# Designing a minibinder against a DUF6702 family protein

The target is a DUF6702 family protein from Ekhidna sp., possibly a single domain of it. The site consists mostly of beta strands and nearby loops, with a mix of hydrophobic, polar and charged side chains.

Target sequence: MRKLISILLLSSFYFGFGHDIKMAMFEIYEGKSGLEMTVTVDKEDFYSALSEEFPTKIQEHEIRDLAFEYLESRVSIKVNGACTSFSIHEIESGDLNIHLKGSLNLEVDNVQKVTISNTCMIDLFEDHDNIVKLRLNDRNRSFRMHRNRTSTEAIY

Starting minibinder, 86 residues: MDPDEIDIIEYLEENLKGKDLEEQFEIFESFIKKVFANNSPEEIDDLKSAFEELLKKAKEQNSKELLKGYFKLLKKYGKAVLKERQ

This is the structural model for those sequences.
Amino acid sequence: MRKLISILLLSSFYFGFGHDIKMAMFEIYEGKSGLEMTVTVDKEDFYSALSEEFPTKIQEHEIRDLAFEYLESRVSIKVNGACTSFSIHEIESGDLNIHLKGSLNLEVDNVQKVTISNTCMIDLFEDHDNIVKLRLNDRNRSFRMHRNRTSTEAIY
Amino acid sequence: MDPDEIDIIEYLEENLKGKDLEEQFEIFESFIKKVFANNSPEEIDDLKSAFEELLKKAKEQNSKELLKGYFKLLKKYGKAVLKERQ
């Protein structure tokens, strides 16, 4: 009994130690050349999502294209009611996170409304949040999306 | 007010609830690395340096009360610097 309790306590401590917050950060902001977007996600979780979506073994040189394909299938953006595509220009792998940098393929002078649909990783991780941070019109606004609310609309 | 819209600092605080201090520190560091990835490297480095210094001092003094105090100051300082609204 005592040995089992000690083992369980050590196991519980070990498994709880070092866990990340279960969220991905999507940021859309006014850059020099128009609207830019970045995505920051947990590296292990995102690789798990890619592996589920693309069943062949993923090579390192494929990651950017597969990440874009995954994001394109799960993220939908409208600006002023118009559907907007995006491009991913850069992928950067940190110790714990992957950073994706890209831009919206849209030229717009005055953002009046942004509509976002986002279903990234919610099928694999029940408690996963997709946080969208909008830095537009000199305002910072953050929105929480999750499995029970995958779409949001920001009006200016 | 949009029901999906959140205060990102309040979101962090909810995720820290019920955690021990070491887990709170790891959650806080993970949160900062994700939420402020687009902030200037200087802003991120300043926040990391302040937190690392607070942790080092608390460890050197072996003081739970001091660590809690420095954590409170870091929360207050982060809100003032990293404003979610104007």
């Amino acid at each position: 009994m005592r040995k089992l309790i000690s083992i369980l306590l050590l196991s519980s401590f070990y498994f709880g130690f070092g866990h990340d917050i279960k969220m991905a950060m999507f940021e859309i902001y006014e850059g020099k050349s128009g609207l830019e977007m970045t995505v920051t996600v947990d590296k292990e979780d995102f690789y798990s999502a890619l592996s589920e979506e693309f069943p062949t073994k993923i090579q390192e040189h494929e990651i950017r294209d597969l990440a874009f394909e995954y994001l394109e299938s799960r993220v939908s953006i409208k600006v002023n009611g118009a559907c907007t595509s995006f491009s991913i220009h850069e992928i950067e792998s940190g110790d714990l996170n992957i950073h994706l940098k890209g831009s919206l393929n849209l030229e717009v002078d005055n953002v009046q409304k942004v509509t976002i649909s986002n279903t990234c990783m919610i099928d694999l991780f029940e408690d996963h949040d997709n946080i969208v941070k909008l830095r537009l019109n000199d305002r910072n606004r953050s929105f929480r999306m999750h499995r029970n609310r995958t779409s949001t609309e920001a009006i200016y | 007010m949009d029901p999906d819209e959140i205060d990102i600092i309040e979101y962090l605080e909810e995720n820290l609830k019920g955690k021990d201090l070491e887990e709170q520190f790891e959650i806080f560091e993970s949160f900062i690395k994700k939420v402020f990835a687009n902030n200037s490297p200087e802003e991120i480095d300043d926040l990391k340096s302040a937190f690392e210094e607070l942790l080092k001092k608390a460890k050197e003094q072996n003081s739970k009360e001091l660590l809690k105090g420095y954590f409170k100051l870091l929360k207050k300082y982060g809100k003032a610097v990293l404003k979610e609204r104007q």

All structures and effects on binding here come from a computer model, with nothing measured. Each candidate makes replacements in the best binder so far, called the parent.

## Helix 2 and its surroundings

The first candidate changes phenylalanine 36 to methionine, isoleucine 44 to alanine and serine 49 to lysine, and ranks about level with the parent. None of these positions keeps steady contact with the target before or after, which probably explains the indifference. The starting design remains the parent.

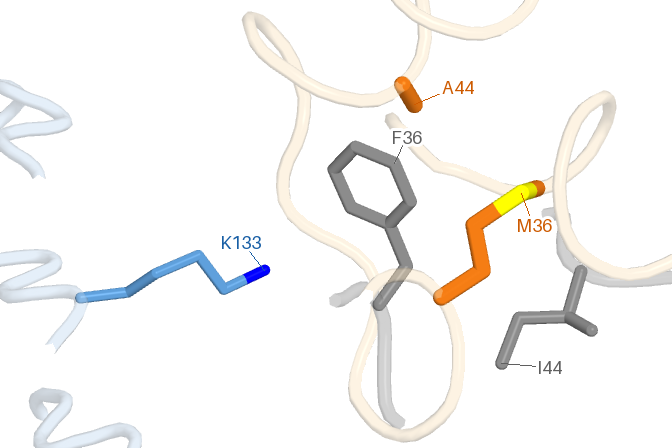
Phenylalanine 36 to methionine and isoleucine 44 to alanine with target Lys133; old side chains are gray, new ones orange and target residues blue. In every panel, a dashed line is a polar contact in that particular model; the discussion ignores those that don't recur across predictions.

Isoleucine 27 to leucine, lysine 34 to alanine and valine 35 to isoleucine together rank far worse. Binder Lys34 forms a salt bridge with target Asp20, hydrogen bonds to the backbone of target Ile21, and lies against target Met23, Thr40 and Asn97. Alanine only grazes target Met23 and Met25, and the binder shifts. Since binder Leu27 still meets target Ile21, the shortened residue 34 is the likeliest cause.

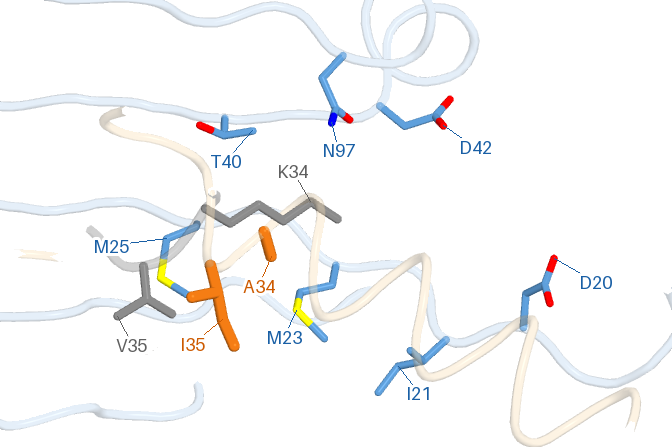
Lysine 34 to alanine and valine 35 to isoleucine, with target Asp20, Met23 and Thr40.

Lysine 34 to alanine, now with glutamate 5 to leucine and asparagine 39 to arginine, scores far below the parent. The model cannot place the binder reliably. Besides losing the lysine, this candidate removes the charge that pairs binder Glu5 with target Arg141, so two separate patches may suffer.

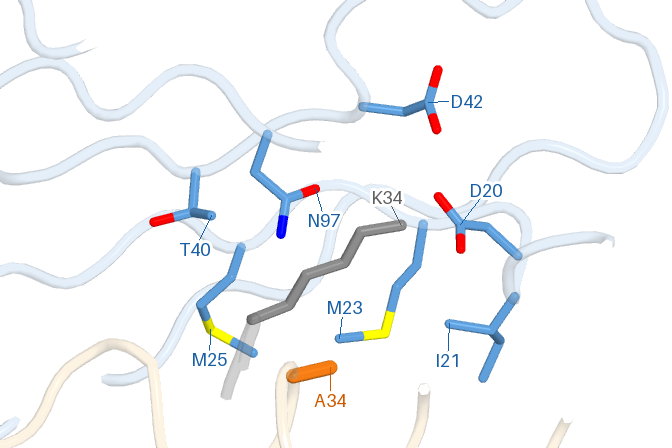
Lysine 34 to alanine laid onto the parent's pose, with target Asp20, Met23 and Thr40.

Changing glutamate 26 to tyrosine, phenylalanine 31 to tryptophan and asparagine 38 to glycine leaves the ranking about the same. The tryptophan rests on target Met23 as the phenylalanine does. Glycine gives up hydrogen bonds to target Glu27 and Thr38, suggesting that they matter little or that another replacement compensates.

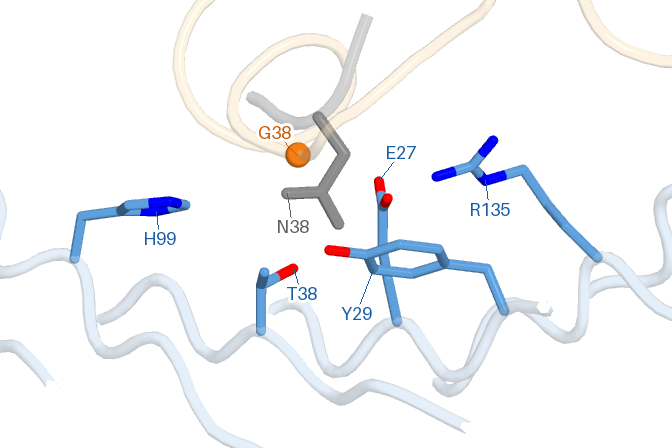
Asparagine 38 to glycine, with target Glu27, Thr38 and His99.

## Helix 1, the N-terminal segment and helix 2

A candidate with tyrosine 11 to tryptophan, asparagine 39 to serine and glutamate 84 to glutamine is expected to be a weaker binder. Binder Tyr11, on helix 1, nestles among target Ile21, Met23, Asp129, Ile131 and Arg144 and hydrogen bonds to that aspartate. Tryptophan keeps the neighbors but loses the bond, and the pose moves. The other two positions hardly reach the target, which points to the missing hydroxyl or the bulkier ring.

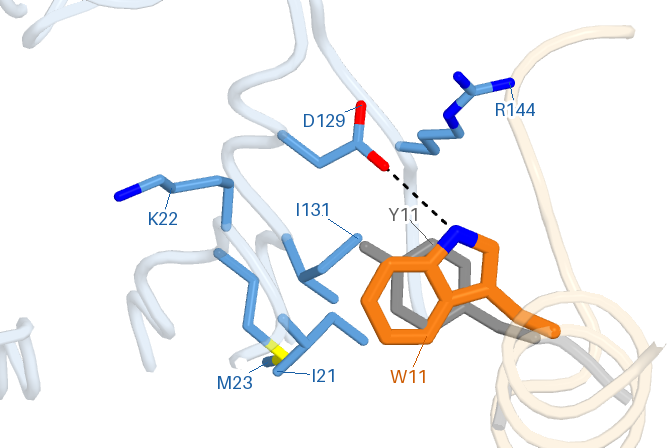
Tyrosine 11 to tryptophan, with target Ile21, Met23, Asp129 and Arg144.

Glutamate 5 to tryptophan, glutamate 26 to methionine and lysine 33 to arginine rank far lower, with no dependable bound structure. In the parent, Glu5 lies against target Arg141 and Phe143, while binder residues 26 and 33 make only glancing contact. Position 5 is therefore the main suspect.

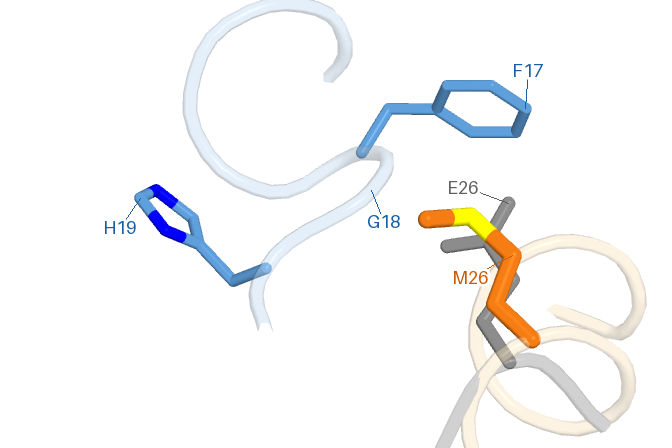
Glutamate 26 to methionine laid onto the parent's pose, with target Phe17, Gly18 and His19.

Combining glutamate 5 to tryptophan with glutamate 26 to threonine and phenylalanine 36 to tyrosine also ranks far worse, and the placement is again uncertain. Tryptophan cannot reproduce the salt bridge to target Arg141. Both candidates with Trp5 alter binder position 26 too, however, so the cause is not isolated.

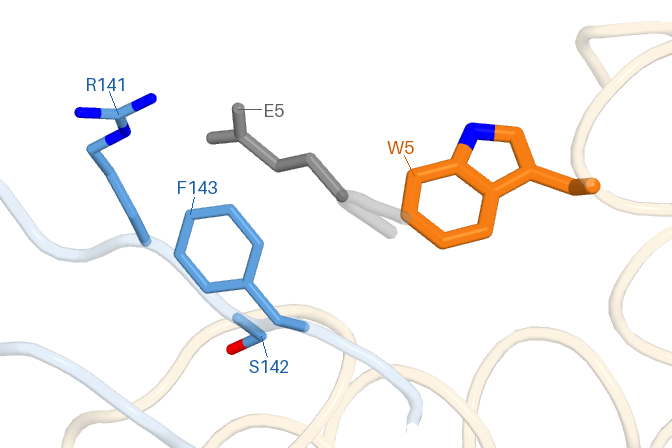
Glutamate 5 to tryptophan laid onto the parent's pose, with target Arg141, Ser142 and Phe143.

With proline 3 to tyrosine, isoleucine 27 to valine and lysine 34 to glutamate, the design is far less likely to bind, by the model. There is no trustworthy pose to inspect. Plausibly, reversing the charge at binder position 34 turns attraction to target Asp20 into repulsion, while the smaller valine offers less surface to target Ile21.

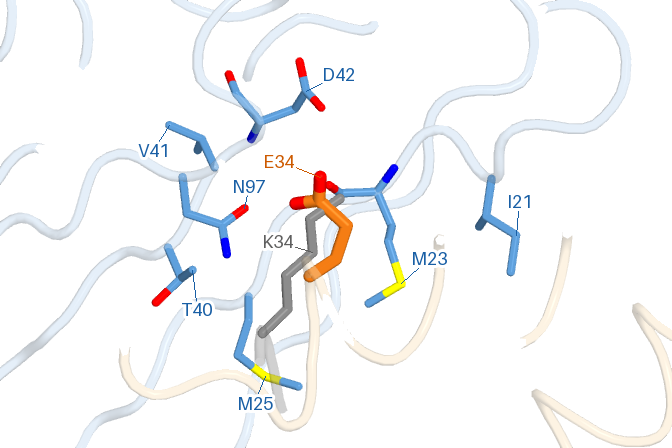
Lysine 34 to glutamate, with target Met23, Thr40 and Asp42.

The next candidate, with glutamate 5 to phenylalanine, glutamate 22 to tyrosine and glutamine 86 to proline, scores far below the parent and finds no convincing position. Binder residues 22 and 86 are peripheral in the parent, and Glu26 is untouched this time. That strengthens the case for keeping an acid opposite target Arg141.

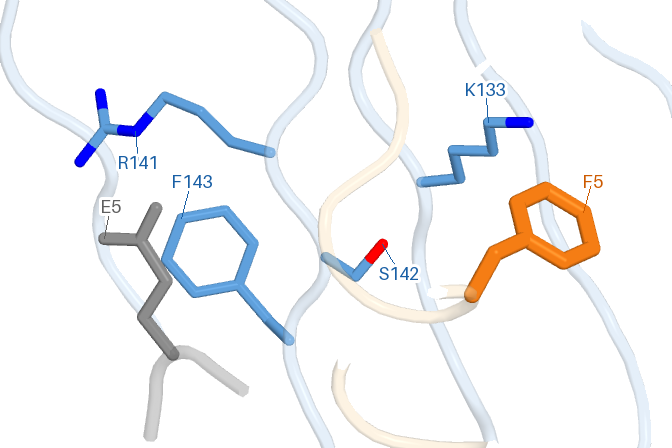
Glutamate 5 to phenylalanine laid onto the parent's pose, with target Arg141 and Phe143.

Tyrosine 11 to glutamate plus lysine 34 to arginine ranks far lower, leaving the binding mode unresolved. Glutamate removes a well-packed ring and would bring negative charge near target Asp129. Arginine keeps the lysine's charge, but its broad tip may fit poorly. Either could be responsible.

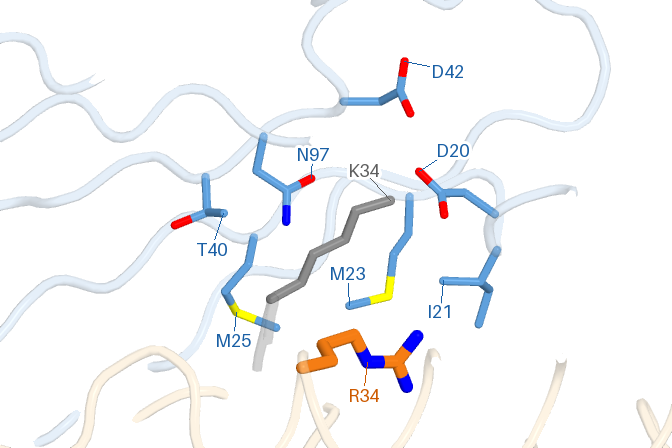
Lysine 34 to arginine laid onto the parent's pose, with target Asp20, Met23 and Asn97.

Aspartate 2 to glutamate with serine 30 to threonine scores on a par with the parent. Binder residue 2 leaves target Phe143, and residue 30 loses its hydrogen bond to target Asp20. The salt bridge from binder Lys34 to that aspartate also disappears, a hint that the lysine's packing may matter more than this charge pair.

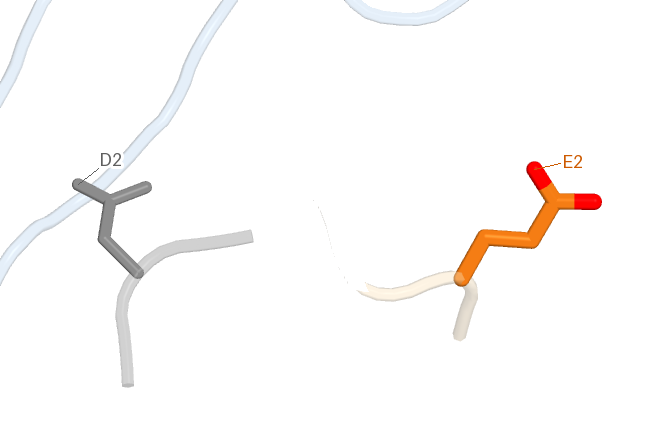
Aspartate 2 to glutamate, with the old binder laid onto the new pose and no target residue near enough to draw.

Aspartate 4 to asparagine, lysine 34 to glutamine and valine 35 to isoleucine rank worse. Binder Asn4 retains the backbone hydrogen bond to target Arg144 but cannot form the aspartate's salt bridge with target Arg149. Binder Gln34 still touches target Met23 and Thr40, yet lacks the lysine's other contacts, and the pose shifts. These losses cannot be weighed separately here.

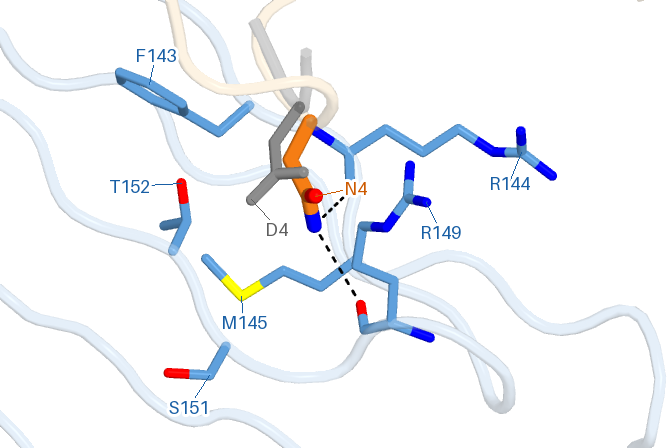
Aspartate 4 to asparagine, with target Arg144, Arg149 and Thr152.

Changing tyrosine 11 to histidine, lysine 34 to tyrosine and lysine 83 to threonine is expected to give a far weaker binder. No reliable complex emerges. Histidine may be too short to reach target Asp129, and a rigid ring may not suit the space the lysine occupies beside target Met23 and Thr40.

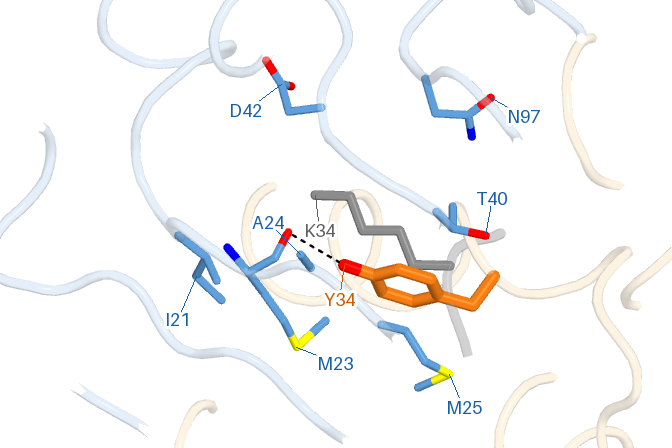
Lysine 34 to tyrosine, with target Met23, Met25 and Thr40.

Glutamate 5 to serine, isoleucine 6 to alanine and valine 35 to isoleucine rank far worse, without a settled pose. In the parent, Ile6 pairs its backbone with target Ser142, much as an added strand would, and lies along target Phe143 and Arg144. Alanine could keep that backbone bond, so the likelier problem is lost side-chain packing, the lost Glu5 salt bridge, or both.

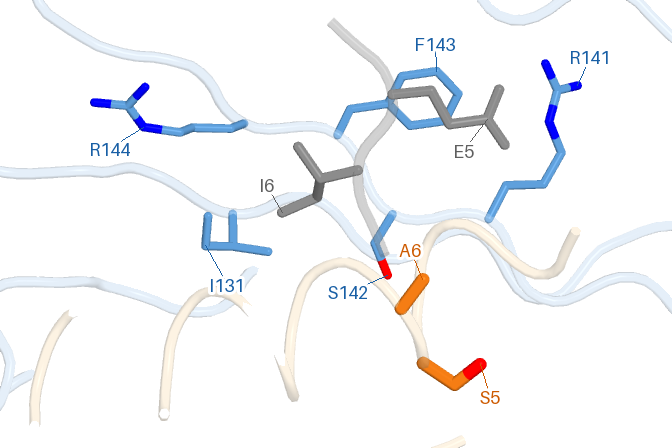
Isoleucine 6 to alanine and glutamate 5 to serine laid onto the parent's pose, with target Arg141, Ser142 and Phe143.

## The helices facing target Met25, Thr40 and Asn97

Lysine 33 to leucine, alanine 37 to valine and glutamate 84 to phenylalanine make no real difference to the ranking. Binder Leu33 and Val37 only brush the area around target Thr40 and His99, and Phe84 has no lasting contact. Added hydrophobic surface apparently earns little without close packing. The parent is still the starting design.

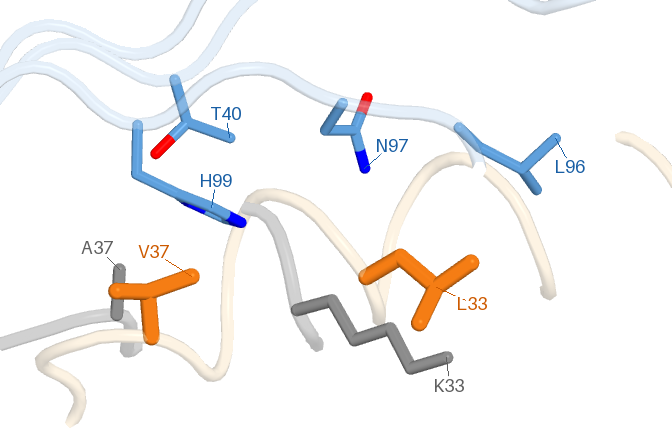
Lysine 33 to leucine and alanine 37 to valine, with target Thr40, Leu96, Asn97 and His99.

The candidate with isoleucine 8 to leucine, glutamate 26 to serine and lysine 33 to threonine ranks better and becomes the parent. Leucine, branching farther from the backbone, settles against target Met25 and Ser142, whereas isoleucine scarcely reaches the surface. Binder Thr33 and Lys34 both gain hydrogen bonds to target Asn97, while binder Ser30 and Lys34 lose their polar links to target Asp20. The new packing and bonds may share the credit.

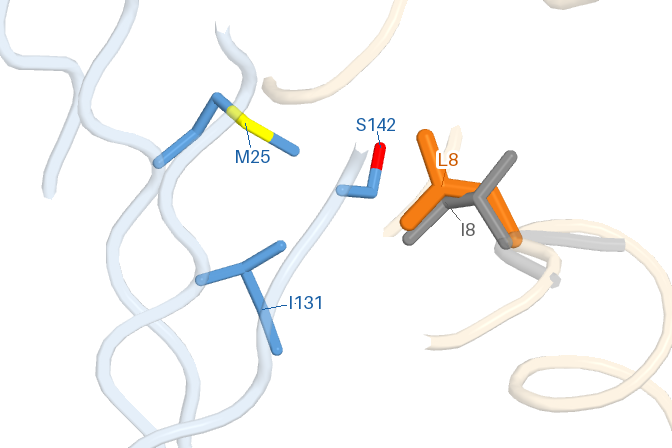
Isoleucine 8 to leucine, with target Met25, Ile131 and Ser142.

Lysine 34 to isoleucine with lysine 83 to glycine scores above this parent, and both replacements carry forward. Binder Ile34 keeps the lysine's contacts with target Met23, Thr40 and Val41, trading target Asp42 and Asn97 for the nonpolar Ala24 and Met25. A branched hydrophobe may fill this spot better than the smaller, polar or aromatic alternatives, though those come with different companions and an earlier parent. Binder Gly83 preserves the backbone hydrogen bond to target Asn140, and its own contribution is unknown.

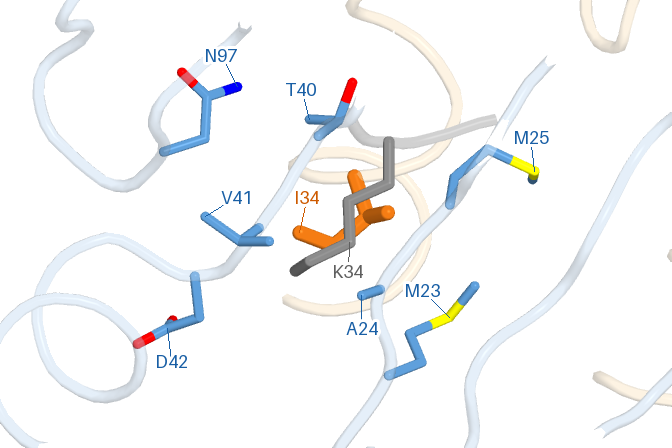
Lysine 34 to isoleucine, with target Met23, Ala24, Met25, Thr40 and Val41.

Adding aspartate 4 to glycine, serine 30 to threonine and threonine 33 to arginine ranks higher, and all three are kept. Binder Arg33 retains the threonine's contacts with target Leu96 and Asn97, adds hydrogen bonds to both, and reaches target Asp42 for a salt bridge. Binder Gly4 loses the charge pair with target Arg149 but keeps its backbone bond to target Arg144. Its flexibility may help binder Asp2 and Pro3 form their new bonds to target Arg141, Ile155 and Thr152. Binder Thr30 rests on target Ile21, as the serine does. Either the arginine or the rearranged N-terminus could drive the gain.

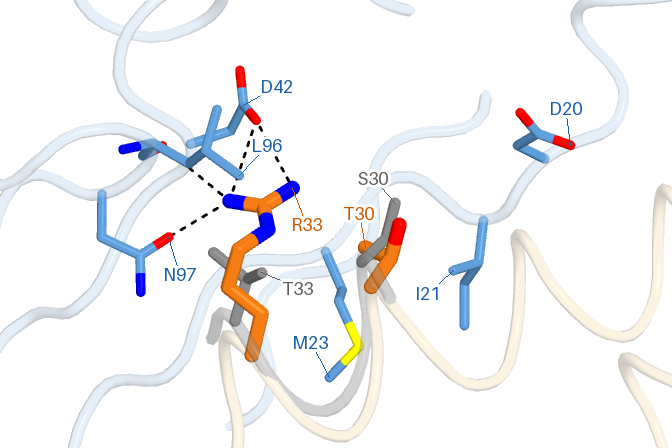
Threonine 33 to arginine and serine 30 to threonine, with target Ile21, Asp42, Leu96 and Asn97.

## The whole interface

That last candidate is the best overall and is expected to be a far stronger binder than the start. It differs by carrying Gly4, Leu8, Ser26, Thr30, Arg33, Ile34 and Gly83.

Final sequence: MDPGEIDLIEYLEENLKGKDLEEQFSIFETFIRIVFANNSPEEIDDLKSAFEELLKKAKEQNSKELLKGYFKLLKKYGKAVLGERQ

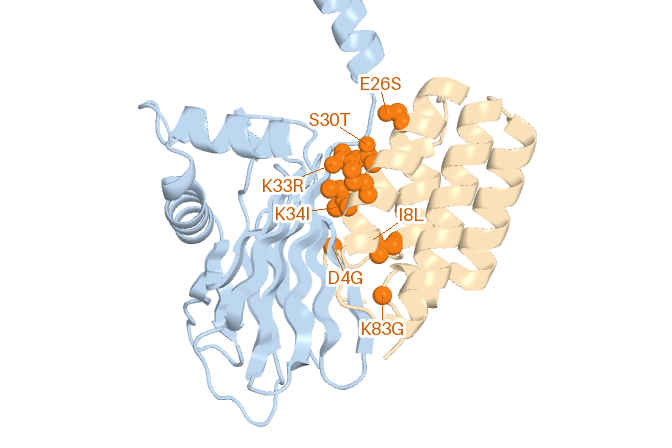
The final complex, with the target pale blue, the binder pale orange and side chains that differ from the start as orange spheres.

The predictions favor a binder whose N-terminal segment runs along the target strand from Arg141 to Arg144, with backbone bonds from binder positions 4 and 6, glutamate at 5 and a substantial hydrophobe such as isoleucine at 6. On helix 1, they favor leucine at 8 and tyrosine at 11, which combines ring packing with a hydrogen bond to target Asp129. On helix 2, they favor isoleucine at 34 against target Met23 and Met25, beside an arginine at 33 long enough to reach target Asp42.

Since replacements always come in groups, these preferences are inferences. With that caveat, the predictions argue against removing the binder's acid at 5, trimming 6, exchanging the tyrosine at 11, or placing alanine, glutamate, glutamine, arginine or tyrosine at 34. They offer little reward for changes that leave a side chain out of close contact with the target.